The target is the uncharacterized oxidoreductase sll0816 from Synechocystis sp.

Target sequence: MTKSPNLTVAVIGTGFGQAVHIPALQYHQQTQAIAIYHRDLAKAQEVAKSNDLAYSYNNLEELLANPEVQAVTIASPPFLHYEMAKQAILAGKHVLLEKPMTLRVEETIELYHLARQREVQVIPDFEFRFVPAWQYVAELLGQGILGQLKLIKVDWLVGSRANPNRAWNWYAQREKGGGALGALASHTFDYLHWLFGPAQSLAANLSVAIAERPDPLDNNRLKPVTAEDTALISLTLANDVPCQINITSVAHGGRGHWLEIYGEKGSLVLGSDNLKDYVHGFRIFHHPVGQPMQELTVPTRLDFPKVFADGRLAPVVRVVDEWVQSINQKRTPTPSLRHGVYSQLLMDLTKQAHQEKHWVAVPDLDRLLAQ

Starting minibinder sequence: MKILEFKDPNTGEDVTITLSDKGYILKVENSEDIKEILEGDSEVDEAAVLADKDGKKYTITIAPNEKVKSIKEVK

Computed backbone of the complex, before any changes:
């Protein structure tokens, strides 16, 4: 080894953080995972040992006071994101923040301003921006191959929760941050923003198709599910282009994850029916006006440099790379907390539109952030 | 390090739970309920139902510190 890692990172959370963040940081040549946080110190010690990390903490203030910790990744549950990110930013640490950003857009806006004030780089983990097929679609759209857009449709139809015997737990509970909106739609709002710009207005219908699930701690007694499993969301994009988003986690035999883009000069369809690996297996279909539909090959220059057994790792390594480069170059990463605010804004407005049963306006993001 | 082996009673998939020597969950394969519990970082016990090789069902109770608290046969 000819050079030491440039960025030393503490990982907060032992679920997704241990499974994805630690290995991604250990793989990247400019990062080193040095610490793990869990509210139970013995659990943190076991994870640190298992991953050969130097430090384990159950106290966030102590973790942040360690001068060897330059940055943190936050993969705790969403209800902890705001306070943990706020403390890290106040301590001058760079942050990689898992989706969804926070519980309310006001919290995300505060983090945005605080990060700018403290001159730290915060990157949301919106990893679809780094998936080769998605990047190729972005390039093609930028070249204008479809001309004026007419209609955009997203189907994310999976059956991971279609079995009514799945256990009742925190994910069933809206107040705990459970549900398809946070888990799936948070990504969709980001990649639609990336590819097509901000929405002008939205309408929504949220539902709970499986209204009760068994609680194994209470003799499998059925408990009410309050977190949505299905989200139907209509957007009006720039130039009054309509967009329909259909998301459900209870569709047995669902088609998977599909983005359809229809324009003046033809269509692009990007999709995957790979229900085990939500990153790999995306295919692209181009149907130009006056020509047969063709499946496109993603250029090899966009390929991940390494294939991991866990398909989630490769795009997260790219998120880490953008984060590290933004830190080294003293620039805002892409995606940034500005994009985090937008995703959270649309999640909050979706709930509002569903409750009020009418279309709601999407405020201008730059004006919102100026306040 | 210990490995507990079960089947998911709904999918039939082989489930493994890797424990530290002190009983903390380090890794879970093929149980979406247990993965979900671990991601939630709950402040209370949560549980999943798994089956053994013979189809006998057990409630696996997971404490907030992500230790397996108990494994009890479903009656």
């Amino acid at each position: 080894m000819t050079k030491s890692p440039n960025l030393t990172v503490a990982v907060i959370g032992t679920g997704f953080g241990q499974a994805v963040h630690i290995p991604a940081l250990q793989y990247h040549q400019q990062t080193q995972a040095i610490a793990i946080y869990h509210r139970d110190l013995a659990k943190a010690q076991e994870v640190a040992k298992s991953n050969d990390l130097a430090y384990s903490y159950n106290n966030l203030e102590e973790l942040l006071a360690n001068p060897e910790v330059q940055a943190v990744t936050i993969a705790s549950p969403p209800f902890l994101h705001y306070e943990m990110a706020k403390q890290a930013i106040l301590a001058g640490k760079h942050v990689l923040l898992e989706k969804p950003m926070t519980l309310r857009v006001e919290e995300t806006i505060e983090l945005y301003h605080l990060a700018r004030q403290r001159e730290v780089q915060v990157i949301p983990d919106f990893e679809f921006r780094f998936v080769p097929a998605w990047q190729y679609v972005a390039e093609l759209l930028g070249q204008g191959i479809l001309g004026q857009l007419k209609l955009i449709k997203v189907d994310w139809l999976v059956g991971s929760r279609a079995n009514p015997n799945r256990a009742w737990n925190w994910y069933a509970q809206r107040e705990k941050g459970g549900g398809a909106l946070g888990a799936l739609a948070s990504h969709t709002f980001d990649y639609l923003h990336w590819l097509f710009g901000p929405a002008q207005s939205l309408a929504a219908n949220l539902s709970v198709a499986i209204a009760e699930r068994p609680d194994p701690l209470d003799n499998n007694r059925l408990k009410p599910v309050t977190a949505e499993d299905t989200a139907l969301i209509s957007l009006t994009l720039a130039n009054d282009v309509p967009c329909q988003i259909n998301i459900t986690s209870v569709a047995h035999g669902g088609r998977g994850h599909w983005l359809e883009i229809y324009g003046e000069k033809g269509s692009l369809v990007l999709g995957s029916d790979n229900l085990k690996d939500y990153v790999h297996g995306f295919r692209i279909f181009h149907h130009p006006v006056g020509q047969p539909m063709q499946e496109l090959t993603v250029p090899t220059r966009l390929d991940f440099p390494k294939v991991f057994a866990d398909g989630r790792l490769a795009p997260v390594v790219r998120v880490v790379d953008e984060w590290v480069q933004s830190i080294n170059q003293k620039r805002t990463p892409t995606p940034s907390l500005r994009h985090g605010v937008y995703s959270q804004l649309l999640m909050d407005l979706t709930k509002q539109a569903h409750q009020e049963k009418h279309w709601v306006a999407v405020p201008d993001l730059d004006r919102l952030l100026a306040q | 390090m210990k490995i507990l082996e079960f089947k998911d009673p709904n999918t039939g998939e082989d489930v493994t739970i890797t424990l530290s020597d002190k009983g903390y969950i380090l890794k879970v394969e093929n149980s979406e309920d247990i993965k979900e519990i671990l991601e939630g970082d709950s402040e209370v016990d949560e549980a999943a139902v798994l089956a053994d090789k013979d189809g006998k069902k057990y409630t696996i109770t997971i404490a907030p510190n992500e230790k397996v608290k108990s494994i009890k046969e479903v009656k």

All structures and outcomes described here are computed predictions, not measurements, and real binding may differ.

E32I+E36Y+E46S is worth a look, because it is predicted to impair binding severely. In the starting design, Glu36 on the binder's first helix forms salt bridges with target Arg161 and Arg166 and a hydrogen bond to Asn169. Tyrosine keeps the backbone hydrogen bond to target Trp170 but otherwise offers only packing. On the binder's fourth strand, Ser46 loses the glutamate's contacts with target Asn169 and Trp170. Ile32 settles against target Ser160 and Arg166, and salt bridges appear elsewhere, but these apparently fail to compensate. The starting sequence remains the working design.

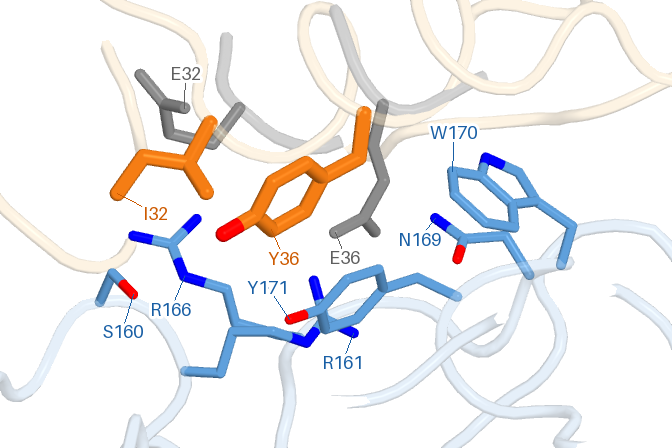
Binder mutations E36Y and E32I, with old side chains in gray and new ones in orange, beside target Ser160, Arg161, Arg166 and Tyr171 in blue. In every panel, a dashed line is a polar contact in that particular model; the discussion ignores those that don't recur across predictions.

Consider E39R+S42R+E66F. Relative to the working design, predicted affinity is sharply lowered. The binder's loop residue Glu66 hydrogen-bonds to target Thr14 and His38 and pairs with the charge of Lys43, whereas phenylalanine merely rests against that lysine. Neither new arginine gains a contact. Both add positive charge to a face that meets target Arg39, which may compound the loss.

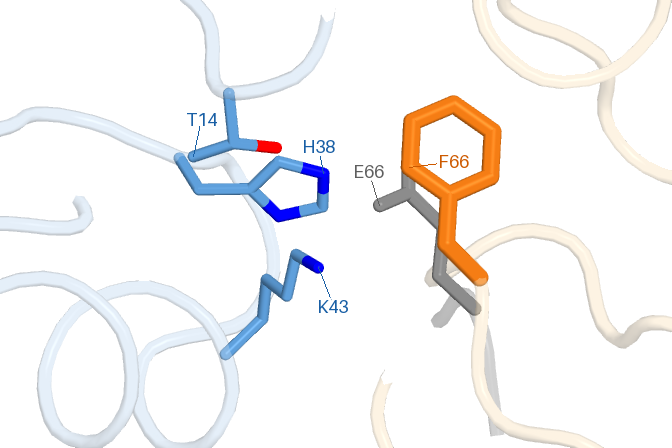
Binder mutation E66F with target Thr14, His38 and Lys43.

The L26K+G40A variant is expected to bind much less tightly than the working design. Locally, the changes look reasonable: Lys26, on the binder's third strand, gains a salt bridge to target Glu46 and a hydrogen bond to Ser50, and Ala40 meets target Trp170. However, binder Ser20 loses its hold on target Glu46, and the backbone of binder Ile25 no longer bonds to target Lys43. The new interactions may displace more useful ones.

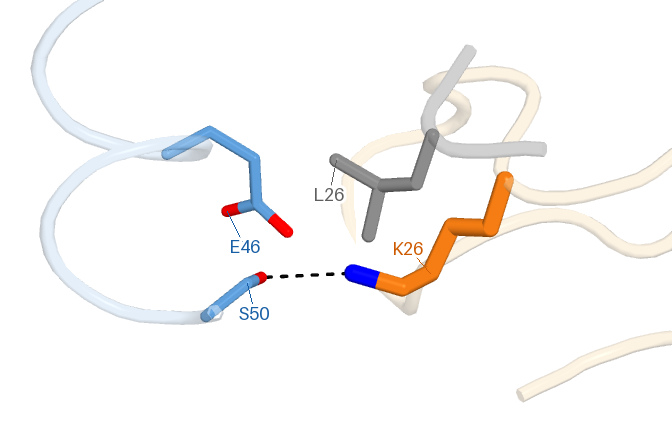
Binder mutation L26K with target Glu46 and Ser50.

The E32D+D41A variant shows better predicted binding. In the loop after the binder's first helix, Ala41 gives up a salt bridge to target Arg39 while retaining a backbone hydrogen bond to it and packing against target Pro77. Binder Asp32, like the glutamate before it, only grazes the target. Elsewhere, binder Leu26 gains a backbone hydrogen bond to target Gln18. The salt bridge thus seems dispensable, although neither mutation can be credited alone. Both are carried into the working design.

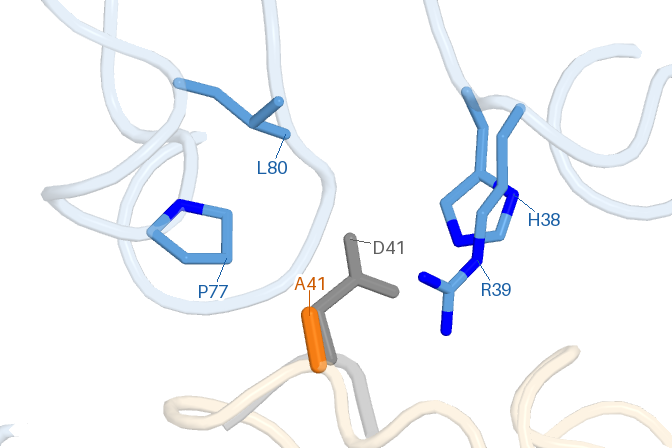
Binder mutation D41A with target His38, Arg39, Pro77 and Leu80.

Versus the working design, N10G+I37V+A48R is predicted to bind far worse. Glycine removes the packing of binder Asn10 against target Asn163, Val37 loses an already faint contact, and Arg48 only brushes target Ala167 and Asn169. Binder Asp33 and Glu46 lose contacts with those same two residues, and binder Lys35 comes close to the like charge of target Arg312. The damage therefore appears to spread beyond the mutated sites.

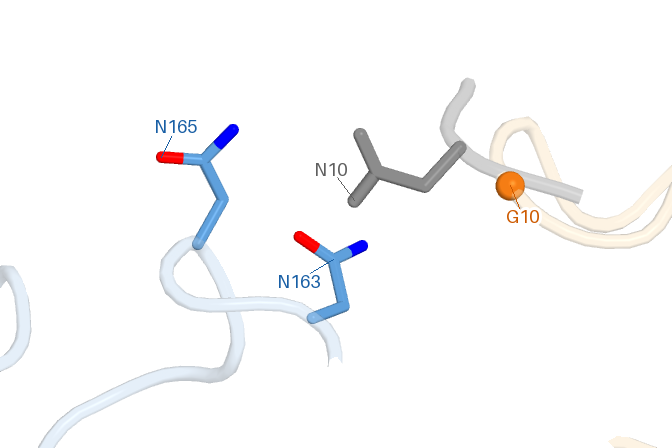
Binder mutation N10G with target Asn163 and Asn165.

In terms of predicted binding, D33S+E39D+A48K is greatly impaired. The variant cannot be placed reliably on the target, so only the former contacts offer clues. Asp33, on the binder's first helix, forms a salt bridge with target Arg166 and a hydrogen bond to the backbone of Ala167, while the other two positions make little contact. Losing this carboxylate is a plausible cause, though the bulk and charge of Lys48 could also matter.

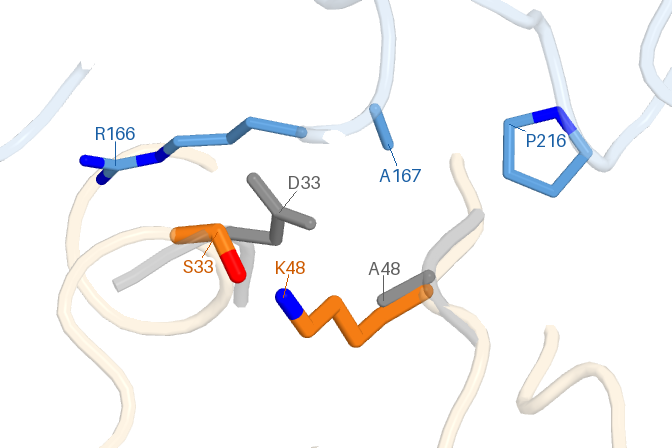
Binder mutations D33S and A48K with target Arg166, Ala167 and Pro216.

K22R+E46H+T61W merits attention because it weakens modelled binding. Binder Arg22 gains a salt bridge from its loop to target Glu46, and Trp61, on the fifth strand, lies against target Leu217 as threonine did. Binder His46 still meets target Asn169 but loses both the packing against Trp170 and the hydrogen bond to its backbone, for which a carboxylate is probably better suited. Binder Ala41 also loses its bond to target Arg39.

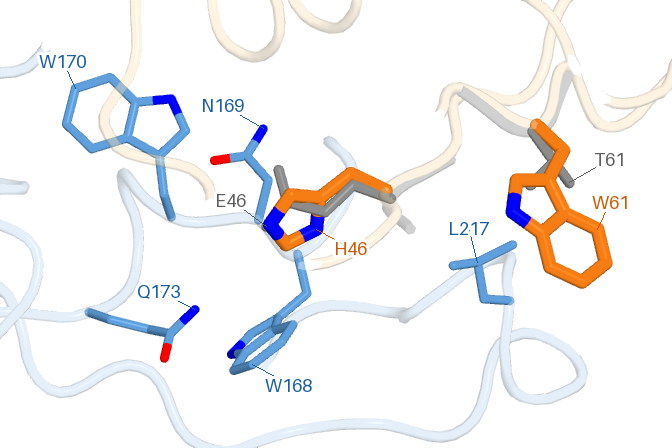
Binder mutations E46H and T61W with target Asn169, Trp170 and Leu217.

Consider I37L+E46S+E66G. Computed affinity falls far below that of the working design. With no side chain, Gly66 abandons target Thr14, His38 and Lys43, while Ser46 again fails to engage target Asn169 and Trp170. Leu37 gains packing against target Asn169, but this is probably a poor exchange for two acidic anchors in separate parts of the interface.

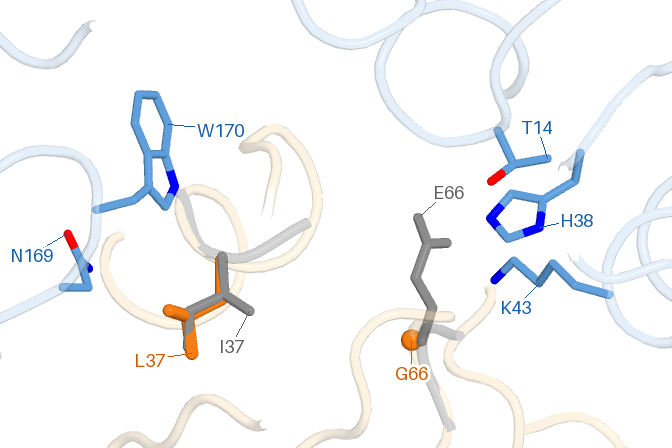
Binder mutations E66G and I37L with target Thr14, His38, Lys43, Asn169 and Trp170.

The E36R+I37K+A41F variant is expected to bind far less tightly than the working design. No dependable bound arrangement emerges. In the earlier geometry, Arg36 would present a positive charge to target Arg161 and Arg166, with Lys37 adding another alongside, so repulsion is a likely contributor. Phenylalanine may also be too large for the place that binder Ala41 occupies beside target Pro77.

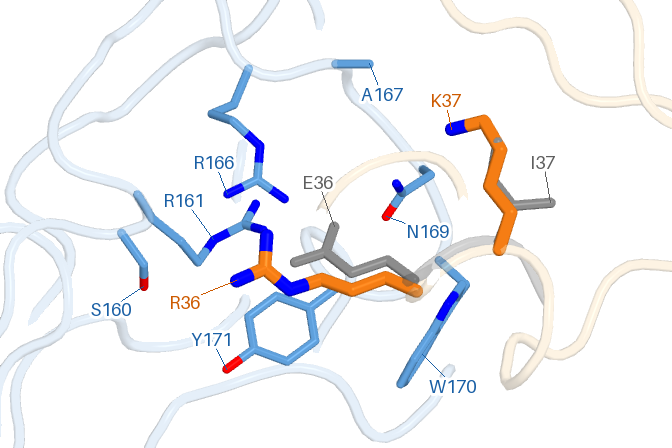
Binder mutations E36R and I37K, laid onto the earlier design's pose, with target Arg161, Arg166, Asn169 and Trp170.

The Y24K+I25A+E66N variant shows much poorer predicted binding. Its position on the target is uncertain. In the working design, all three mutated residues converge on target Lys43: Tyr24 lies across it and its neighbors Ala42 and Glu46, Ile25 bonds to it through the backbone, and Glu66 supplies the opposite charge. Replacing the ring with lysine while neutralizing the acid plausibly makes this face a poor partner for a basic residue.

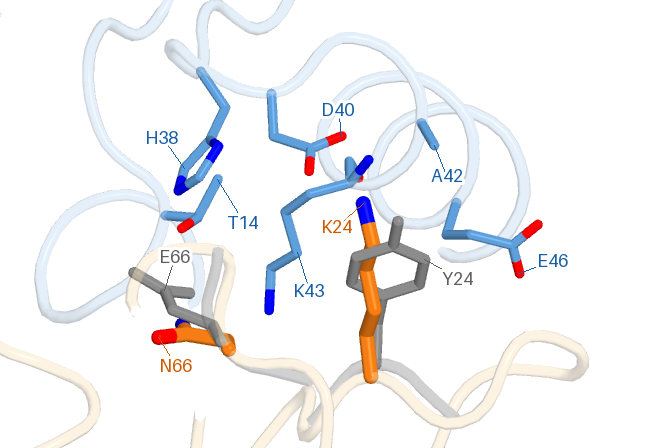
Binder mutations Y24K and E66N, superimposed on the earlier design's pose, with target Thr14, His38, Ala42, Lys43 and Glu46.

Versus the working design, Y24F+E43S+A48P is computed to bind far worse. It yields no trustworthy complex, and the earlier contacts do not readily explain why. Phenylalanine preserves the ring of binder Tyr24, and binder Glu43 and Ala48 scarcely reach the target. Proline, which lacks a backbone amide hydrogen, may disrupt the fourth strand, but a role for the lost hydroxyl or charge cannot be excluded.

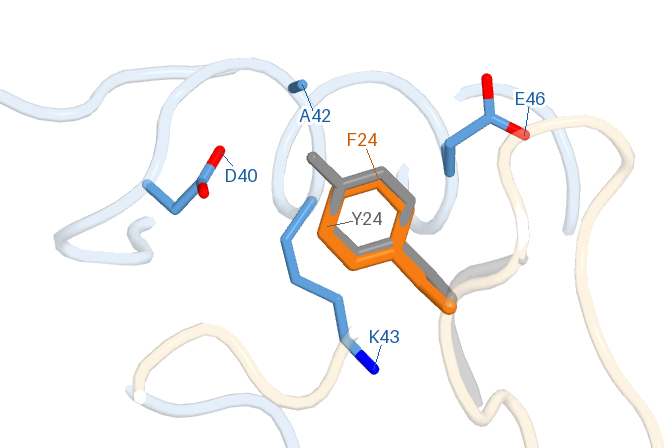
Binder mutation Y24F, laid onto the earlier design's pose, with target Asp40, Ala42, Lys43 and Glu46.

As for modelled binding, the N10S+A41D variant is impaired. Asp41 restores the salt bridge to target Arg39, and Ser10 exchanges packing against target Asn163 for a hydrogen bond, while binder Glu66 loses its packing against target His38. Together with the result for E32D+D41A, this suggests that alanine suits position 41 better, perhaps because a charge beside target Pro77 is costly to desolvate. Neither comparison isolates that position, however.

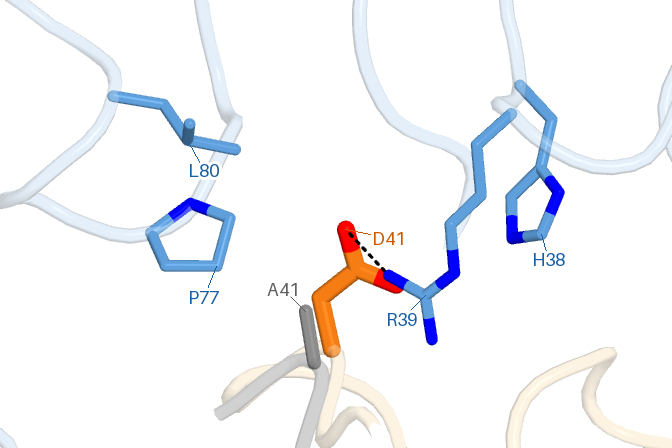
Binder mutation A41D with target His38, Arg39, Pro77 and Leu80.

N10H+S20K deserves a look, because it greatly reduces predicted binding. The binder finds no convincing placement, so its new contacts are unknown. In the working design, the loop residue Asn10 rests against target Asn163, and Ser20 both packs against and hydrogen-bonds to target Glu46. Lysine could in principle pair with that glutamate, but one or both of the larger side chains may not fit.

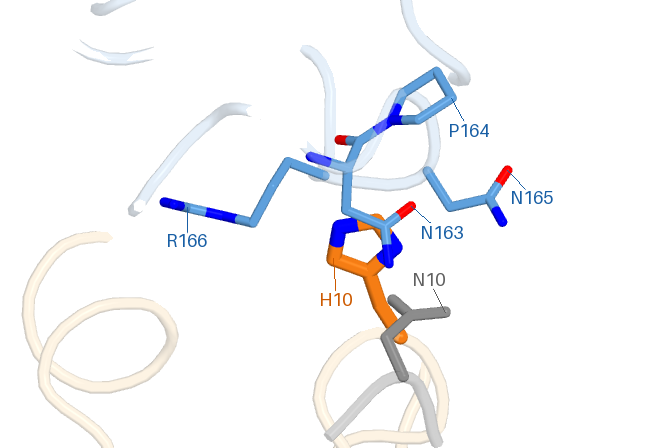
Binder mutation N10H, superimposed on the earlier design's pose, with target Asn163, Pro164, Asn165 and Arg166.

Consider Y24T+A47L. Relative to the working design, expected affinity is drastically lowered, and the binding mode is unresolved. Threonine is unlikely to cover the stretch of target helix that binder Tyr24 spans. On the binder's fourth strand, Ala47 already sits against target Pro216 and Leu217, so leucine may crowd this patch despite matching its hydrophobic character.

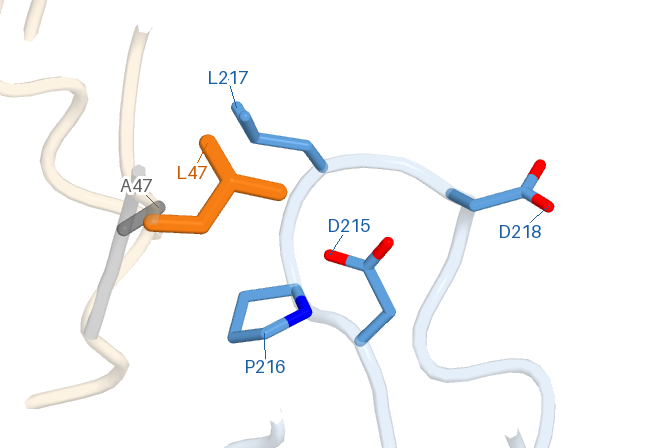
Binder mutation A47L, laid onto the earlier design's pose, with target Asp215, Pro216, Leu217 and Asp218.

The L26N+E36D+E66D variant is expected to bind more tightly than the working design. Both acids shorten but keep their salt bridges, Asp36 with target Arg161 and Arg166, and Asp66 with target Lys43. Their hydrogen bonds to target Asn169, Thr14 and His38 disappear, as do backbone bonds from binder Ala41 and Pro64 to target Arg39. Asn26 only skims target Gln18 and Glu46, which leucine engaged, while binder Asp32 gains a backbone hydrogen bond to target Arg166. These contacts do not fully explain the improvement, but they suggest that the retained charge pairs matter more than the lost hydrogen bonds. All three mutations are kept.

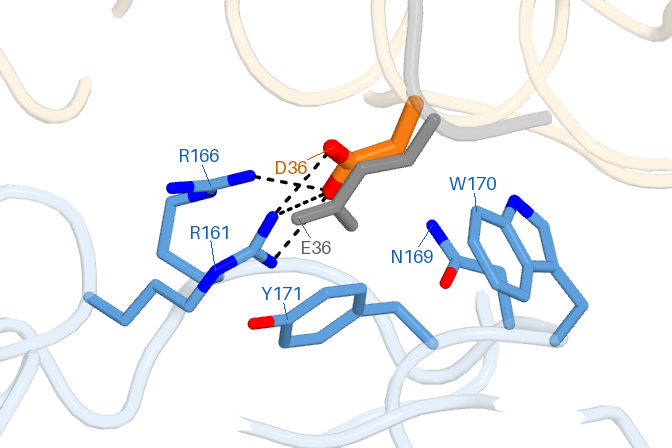
Binder mutation E36D with target Arg161, Arg166, Asn169, Trp170 and Tyr171.

The best design overall is therefore L26N+E32D+E36D+D41A+E66D. It is predicted to bind far better than the starting design, and its interface is modelled with confidence.

Final sequence: MKILEFKDPNTGEDVTITLSDKGYINKVENSDDIKDILEGASEVDEAAVLADKDGKKYTITIAPNDKVKSIKEVK

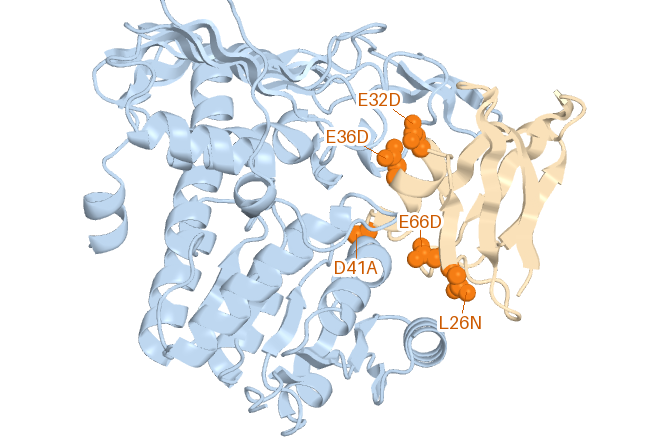
The whole final complex, with the target in pale blue, the binder in pale orange and the side chains that differ from the start as orange spheres.

Against this target, the predictions favor a binder with an acidic first helix. Binder Asp32, Asp33 and Asp36 gather around target Arg166, with Asp36 also reaching Arg161. Further salt bridges join binder Glu39, Glu13 and Asp66 to target Arg312, Lys276 and Lys43, respectively. Either acid forms the charge pairs at binder positions 36 and 66, and the best design has aspartate at both. Glutamate is favored at binder position 46, where it bonds to the backbone of target Trp170. Position 41 appears to be an exception to the preference for acids, with a small alanine against target Pro77 and Phe79.

Around these charges, the predictions favor keeping binder Ser20, Tyr24 and the Ile25 backbone against the target helix that bears Lys43 and Glu46. They also favor compact side chains at binder Ala47, Val49, Thr59 and Thr61 over target Pro216 and Leu217, while binder Asn10 and Asn65 provide neutral polar partners for target Asn163 and Asp40. The changes to avoid are removing the acids at binder positions 33, 36, 46 and 66, replacing Tyr24, Asn10, Ile37 or Ala48, and adding lysine or arginine, even where a new salt bridge results. Because every design combines mutations, these preferences are inferred from patterns across designs and are not established for any single residue.